# Side-chain substitutions in a minibinder against archaeal methionine–tRNA ligase

The binder covered a largely basic surface of an archaeal methionine–tRNA ligase: a loop rich in arginine and lysine, together with nearby strands and the loops adjoining them.

Target sequence: MELYDVSEFWKFDMRVGKVIKAEKLKRTRKLIKLVVDFGKETRTIVTGIADQYNPKDLEGKKFIFVLNLKPKEFSGVKSEGMLIVAEEENGKVYLLPVPEEVPVGTKVW

Starting binder, 94 residues: QELYSQVEEILKDPGPESKEEALKLMEDVEKEIEKFEPTDKQRKKYKELLEEFESLDFNNANEEIVDKAYVVFSELFDLLEKAEETAFWRKKNQ

Co-folded model of the target and the binder:
């Protein structure tokens, strides 16, 4: 197993965000478009878990996101971050909600 | 990204010719997937997507046919990303 200095980990900006709107992207099987509130800004983030979760499973809840990734475009939608989830080897996805009392924009490390 | 734009161009005037162009794009994406040494499940998924796409009747294309074609390509691009991810983790564990 290759090991890295913790300074490599600090390069990634991870924060608590609240999903204020979630909708299944048309013409896809798996893509959900999230509008995510980070306090100082709001971002659009796309995640590929609609085959296991409905948009309502995410709306109004807080999660961990990685923000400083190069944007990707999915079905014409620009994604400016990544939702952190747990995924088993068989592809089963678990949501990892953050407690309601944690403020949006809180740094995660 | 560029792939999604190619799909839009191909499907804006759906018909037998656009079906052939789309099939060629699927083959090009398959070649990219193969560069990542995909798993047997990933190869099977490609074959399922190809069969699904080939079943679409572009001789009588309507919005529903176009929507289904877009779904197939969305799944194909996801498959490409998954193949790349699988290859990345294989190398990292060596």
């Amino acid at each position: 197993m290759e090991l890295y200095d913790v300074s490599e980990f600090w390069k990634f900006d991870m924060r608590v965000g609240k999903v204020i709107k979630a909708e299944k992207l048309k013409r896809t099987r798996k893509l959900i478009k999230l509008v995510v509130d980070f306090g100082k800004e709001t971002r659009t983030i796309v995640t590929g878990i609609a085959d296991q979760y409905n948009p309502k499973d995410l709306e109004g809840k807080k999660f961990i996101f990685v923000l400083n990734l190069k944007p990707k475009e999915f079905s014409g939608v620009k994604s400016e971050g990544m939702l952190i989830v747990a995924e088993e080897e068989n592809g089963k996805v678990y949501l990892l909600p953050v407690p309601e009392e944690v403020p949006v924009g809180t740094k995660v490390w | 990204q560029e792939l999604y734009s190619q799909v839009e161009e191909i499907l804006k005037d759906p018909g037998p010719e656009s079906k052939e162009e789309a099939l060629k794009l699927m083959e090009d994406v398959e070649k990219e997937i193969e560069k990542f040494e995909p798993t047997d499940k990933q190869r099977k998924k490609y074959k399922e997507l190809l069969e699904e796409f080939e079943s679409l009747d572009f001789n009588n294309a309507n919005e529903e046919i176009v929507d289904k074609a877009y779904v197939v390509f969305s799944e194909l691009f996801d498959l490409l990303e998954k193949a790349e991810e699988t290859a990345f983790w294989r190398k990292k564990n060596q």

All structures and effects on binding described here came from computation, so they are plausible estimates rather than measurements.

The binder's fourth helix supplied most of the starting interface, facing the target's Arg27, Thr28, Arg29, Lys30 and Lys72. Each candidate was compared with the working design, initially the starting binder, and its substitutions were carried forward only if it ranked higher.

## Candidate 1: glutamine 1 to asparagine

Changing glutamine 1 to asparagine left computed binding about the same. The glutamine had only grazed target Glu73, while the shorter amide rested against it, to no evident benefit. Gln1 stayed.

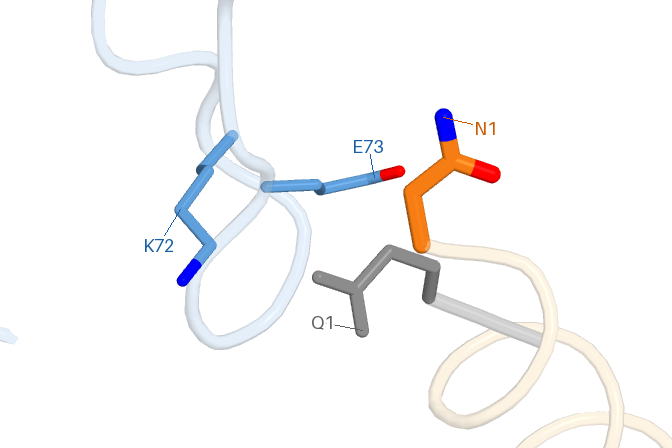
Glutamine 1 (old side chain, gray) to asparagine (new, orange), with target Lys72 and Glu73 in blue. Only one of the repeated predictions is pictured each time, with dashes for its possible hydrogen bonds; only those that persist from model to model count as bonds in the text.

## Candidate 2: aspartate 67 to tyrosine, glutamate 81 to aspartate

Together, aspartate 67 to tyrosine and glutamate 81 to aspartate were predicted to weaken binding. The original acids had formed salt bridges with target Arg27 and Lys72, respectively, and the candidate could not be placed reliably. Losing the charge at position 67 was a plausible cause, though this pair could not establish it.

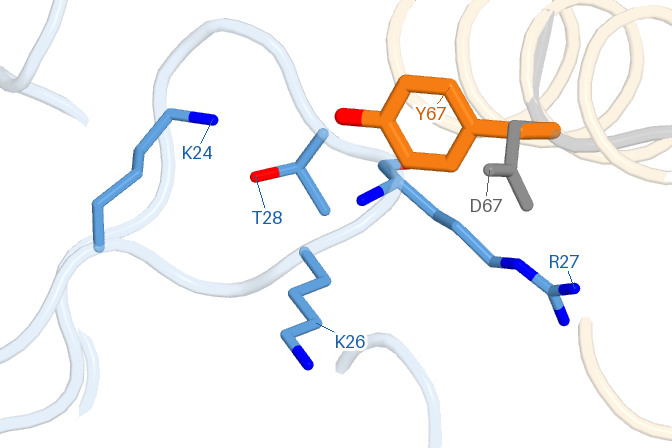
Aspartate 67 to tyrosine, overlaid on the earlier pose, with target Lys24, Lys26, Arg27 and Thr28.

## Candidate 3: aspartate 67 to leucine, tyrosine 70 to serine

The candidate combining aspartate 67 to leucine with tyrosine 70 to serine was inferior by the score. Both original residues had lain against target Arg27. The new arrangement was uncertain, but removing either the carboxylate or the aromatic ring could have deprived that arginine of a good partner.

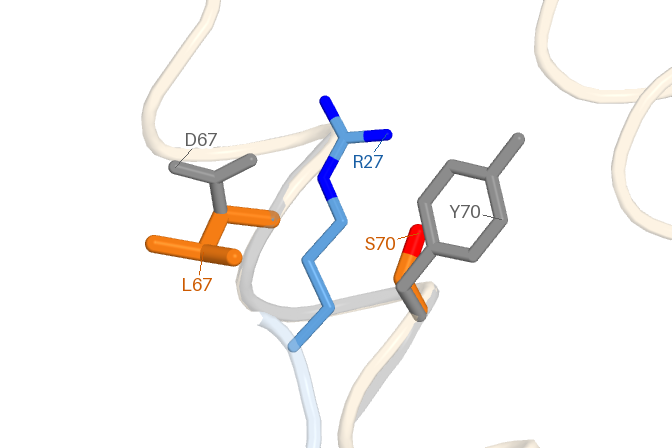
Aspartate 67 to leucine and tyrosine 70 to serine, overlaid on the earlier pose, with target Arg27.

## Candidate 4: valine 66 to tryptophan

With valine 66 to tryptophan, computed binding went down. Valine had made only glancing contact with target Arg27. The bulky indole may have crowded this edge of the interface, although no dependable model of the complex emerged to show it.

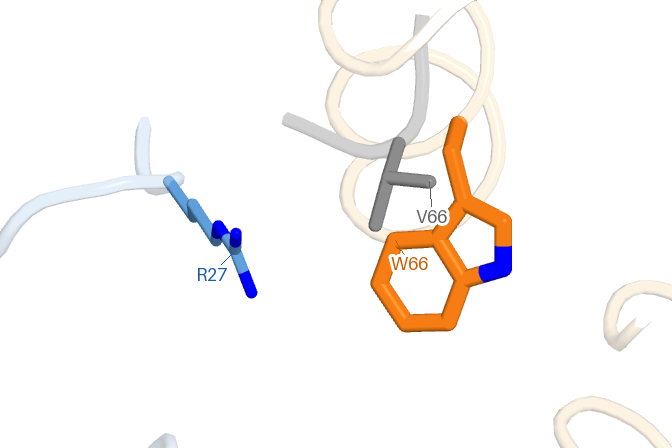
Valine 66 to tryptophan, with target Arg27.

## Candidate 5: lysine 82 to methionine, lysine 92 to glutamate

Changing lysine 82 to methionine and lysine 92 to glutamate lowered computed binding. Lys82 had brushed target Glu87, and Lys92 had leaned on target Tyr4. Both positive charges were lost, but the candidate's placement was unresolved and neither substitution could be singled out.

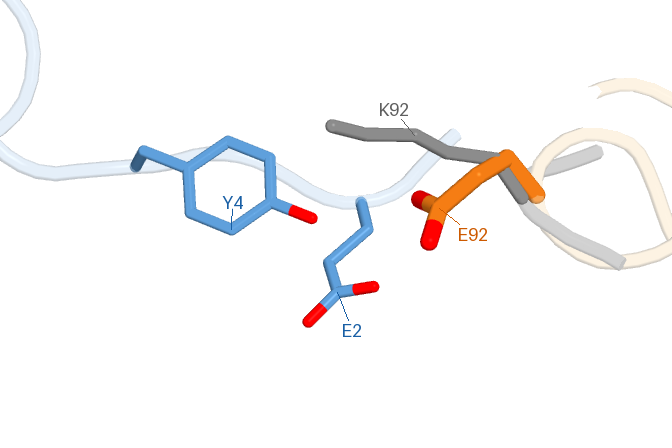
Lysine 92 to glutamate, overlaid on the earlier pose, with target Glu2 and Tyr4.

## Candidate 6: serine 74 to aspartate

Serine 74 to aspartate was predicted to weaken binding. The small serine had fitted against target Thr28, whereas the aspartate's contacts could not be trusted. Even near a basic loop, a carboxylate may be costly where there is little room or water.

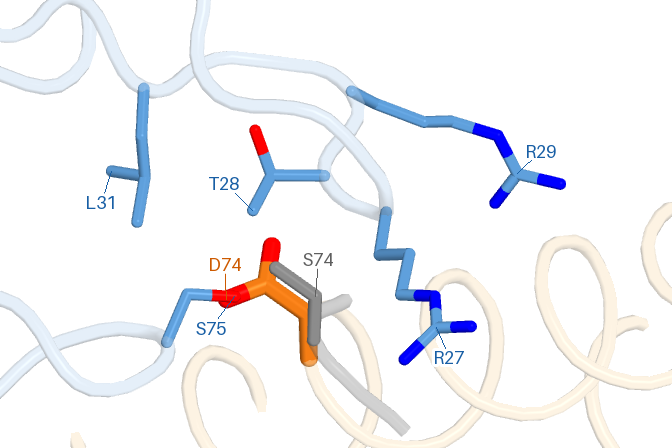
Serine 74 to aspartate, with target Arg27, Thr28, Arg29, Leu31 and Ser75.

## Candidate 7: valine 71 to leucine

Valine 71 to leucine proved inferior by the score. Valine had nestled against target Arg27 and Arg29, and the leucine version found no convincing fit. Both side chains are hydrophobic, so size or branching was the likelier difficulty.

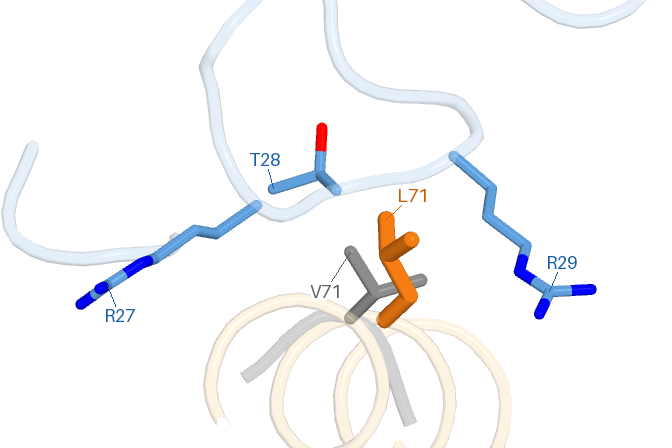
Valine 71 to leucine, with target Arg27, Thr28 and Arg29.

## Candidate 8: valine 66 to tryptophan, glutamate 75 to lysine

When valine 66 to tryptophan was paired with glutamate 75 to lysine, computed binding fell. Val66 had skimmed target Arg27 and Glu75 had touched target Arg29, but the new geometry was unreliable. Lysine might have been repelled by the basic loop, although the tryptophan had already been unfavorable alone.

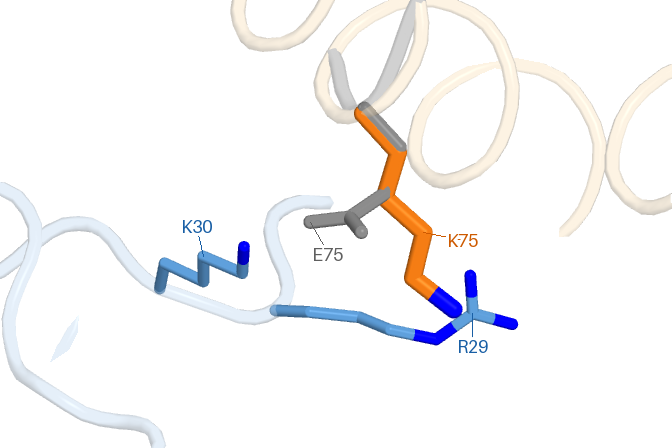
Glutamate 75 to lysine, overlaid on the earlier pose, with target Arg29 and Lys30.

## Candidate 9: aspartate 78 to methionine

Aspartate 78 to methionine was predicted to strengthen binding greatly, and this candidate became the working design. Aspartate had formed a salt bridge with target Lys30, whereas methionine packed against both Lys30 and Leu31. Covering nonpolar surface was probably worth more here than the ion pair.

Elsewhere, binder Glu75 took over the pairing with target Lys30, Val71 reached target Thr28, and Gln1 gained a backbone hydrogen bond to target Glu73.

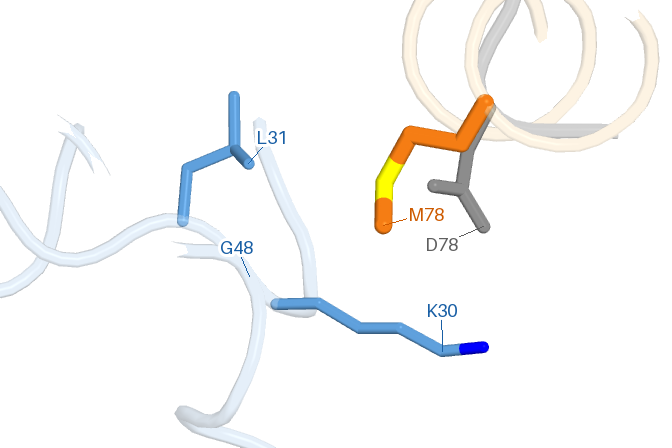
Aspartate 78 to methionine, with target Lys30, Leu31 and Gly48.

## Candidate 10: valine 71 to aspartate

Valine 71 to aspartate lowered computed binding relative to the new working design. Valine had contacted target Arg27, Thr28 and Arg29. Asp71 made hydrogen bonds to that loop's backbone and, like binder Glu75, gained a salt bridge to Arg29, while binder Gln1 lost its hydrogen bond. The added polar contacts perhaps failed to repay the cost of stripping water from a carboxylate.

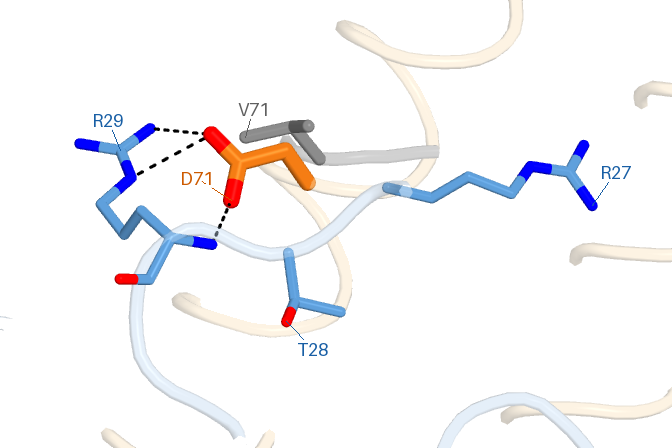
Valine 71 to aspartate, with target Arg27, Thr28 and Arg29.

## Candidate 11: glutamate 52 to glutamine

Glutamate 52 to glutamine, in the third helix, was far inferior by the score. A salt bridge with target Arg29 became a hydrogen bond. Binder Gln1 also lost its bond to target Glu73, and Glu75 its bridge to target Lys30. Since glutamine nearly matches glutamate in shape, the result pointed to the importance of charge.

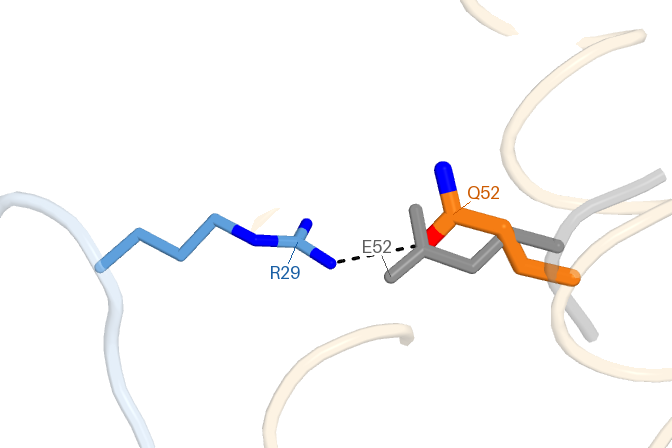
Glutamate 52 to glutamine, with target Arg29.

## Candidate 12: glutamate 81 to aspartate

With glutamate 81 to aspartate alone, computed binding went up, and the substitution joined the working design. Both acids paired with target Lys72, and binder Gln1 lost its hydrogen bond, so the contacts did not explain the gain. The result cast suspicion on Tyr67 in candidate 2, although that binder also lacked Met78.

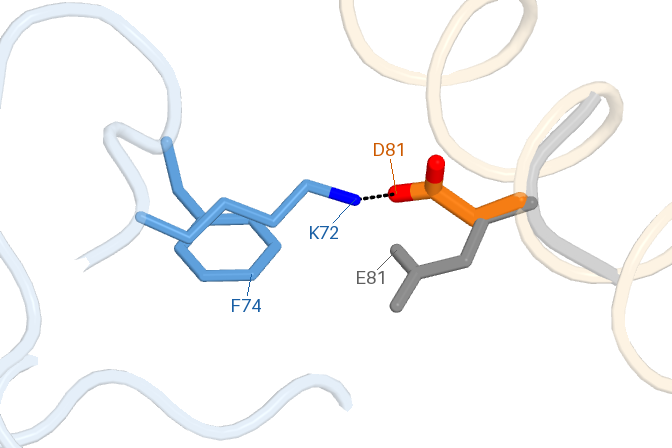
Glutamate 81 to aspartate, with target Lys72 and Phe74.

## Candidate 13: aspartate 81 to glycine

Aspartate 81 to glycine was predicted to weaken binding. The salt bridge to target Lys72 disappeared, and no lasting contact replaced it. Glycine's flexibility may also have loosened the helix.

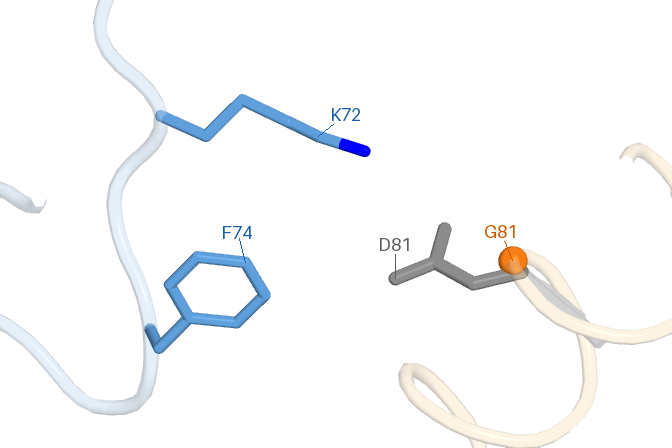
Aspartate 81 to glycine, with target Lys72 and Phe74.

## Candidate 14: glutamate 52 to aspartate, lysine 92 to arginine

Combining glutamate 52 to aspartate with lysine 92 to arginine sent computed binding sharply down. Arg92 kept the lysine's salt bridge to target Glu2 and hydrogen bond to target Tyr4, and binder Gln1 regained its bond. Asp52, however, scarcely reached target Arg29. That lost salt bridge was the likelier cause, though neither substitution was tested alone.

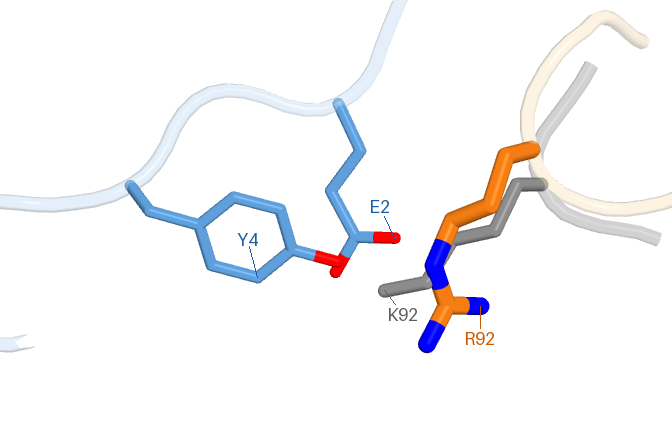
Lysine 92 to arginine, with target Glu2 and Tyr4.

## Candidate 15: aspartate 67 to asparagine

Aspartate 67 to asparagine was predicted to weaken binding severely. Aspartate had lain against target Arg27 in a salt bridge, and with the neutral amide the binder had no well-defined placement. As every replacement tried here removed the charge, the ion pair appeared important.

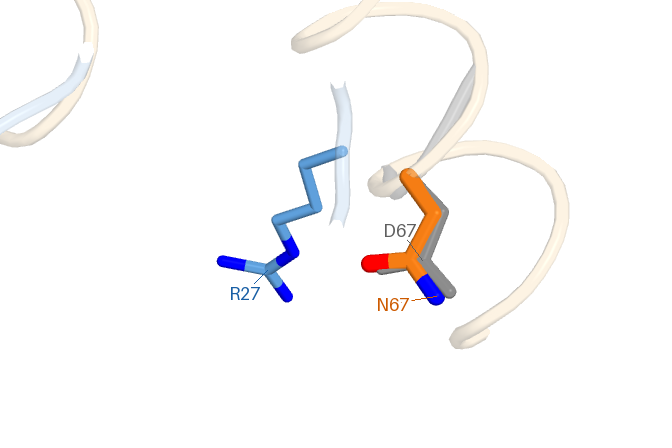
Aspartate 67 to asparagine, overlaid on the earlier pose, with target Arg27.

## Candidate 16: glutamate 2 to serine, glutamate 75 to aspartate

The candidate with glutamate 2 to serine and glutamate 75 to aspartate was superior by the score and became the working design. Ser2 lightly touched target Glu73, where the glutamate had made no persistent contact. Position 75 switched its salt bridge from target Lys30 to Arg29.

Binder Met78 also reached target Gly48, and binder Lys45 no longer sat near the like charge of Arg29. Better charge balance around that arginine may have helped, but the two substitutions were not separated.

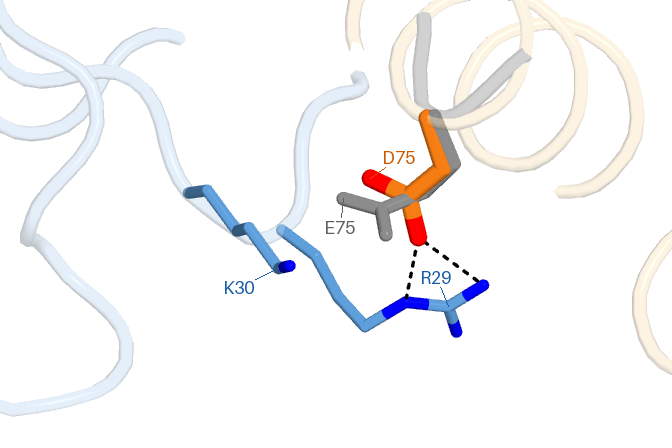
Glutamate 75 to aspartate, with target Arg29 and Lys30.

## Candidate 17: glutamate 52 to valine, aspartate 75 to glutamate

With glutamate 52 to valine and aspartate 75 to glutamate, computed binding dropped steeply. Position 75 still paired with target Arg29, but Val52 lost contact, and binder Lys45 again approached that arginine. Binder Val71 also parted from target Thr28 and Arg29, and Met78 from target Gly48. The drop matched the other losses of Glu52, although Glu75 may have contributed.

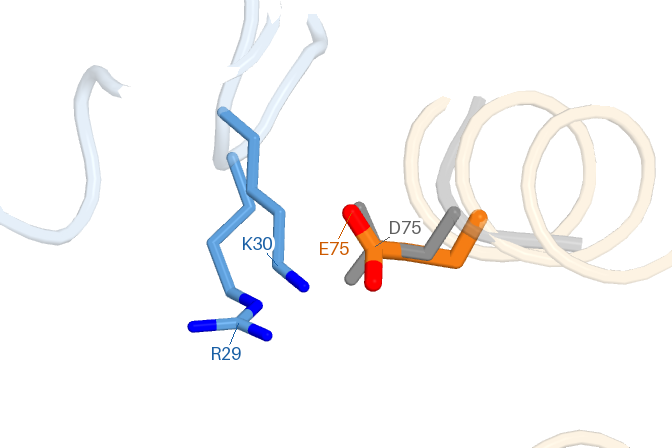
Aspartate 75 to glutamate, with target Arg29 and Lys30.

## The final design and the target's preferences

Candidate 16 ranked highest, with predicted binding far stronger than at the start. It carried glutamate 2 to serine, glutamate 75 to aspartate, aspartate 78 to methionine and glutamate 81 to aspartate, and its interface was modelled with confidence.

Final binder: QSLYSQVEEILKDPGPESKEEALKLMEDVEKEIEKFEPTDKQRKKYKELLEEFESLDFNNANEEIVDKAYVVFSDLFMLLDKAEETAFWRKKNQ

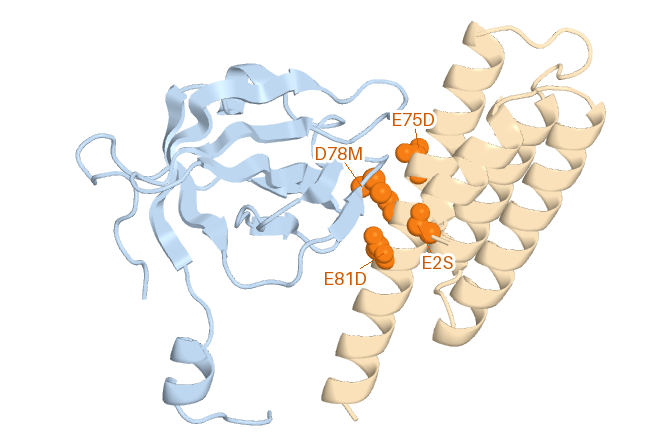
The final complex, with the target pale blue, the binder pale orange and side chains that differ from the start as orange spheres.

The predictions favored precisely placed acids on the binder: Asp67 for target Arg27, Glu52 for target Arg29 and Asp81 for target Lys72. Position 52 seemed to need both glutamate's charge and its reach, while Asp75, also facing Arg29, was favored only in combination. Nonpolar side chains were preferred at two positions, with compact Val71 against the basic loop and flexible Met78 over target Lys30, Leu31 and Gly48. Position 74 fared better with a small, neutral serine.

Binder Tyr4 against target Ser75 and Gly76, Tyr70 against Arg27, Lys82 with Glu87, and Lys92 with target Tyr4 completed the interface, although none was varied alone.

The predictions argued against neutralizing positions 52 or 67, enlarging 66 or 71, and placing glycine at 81. They also discouraged adding acids merely because the surface was basic, since aspartate was the poorer choice at 71, 74 and 78.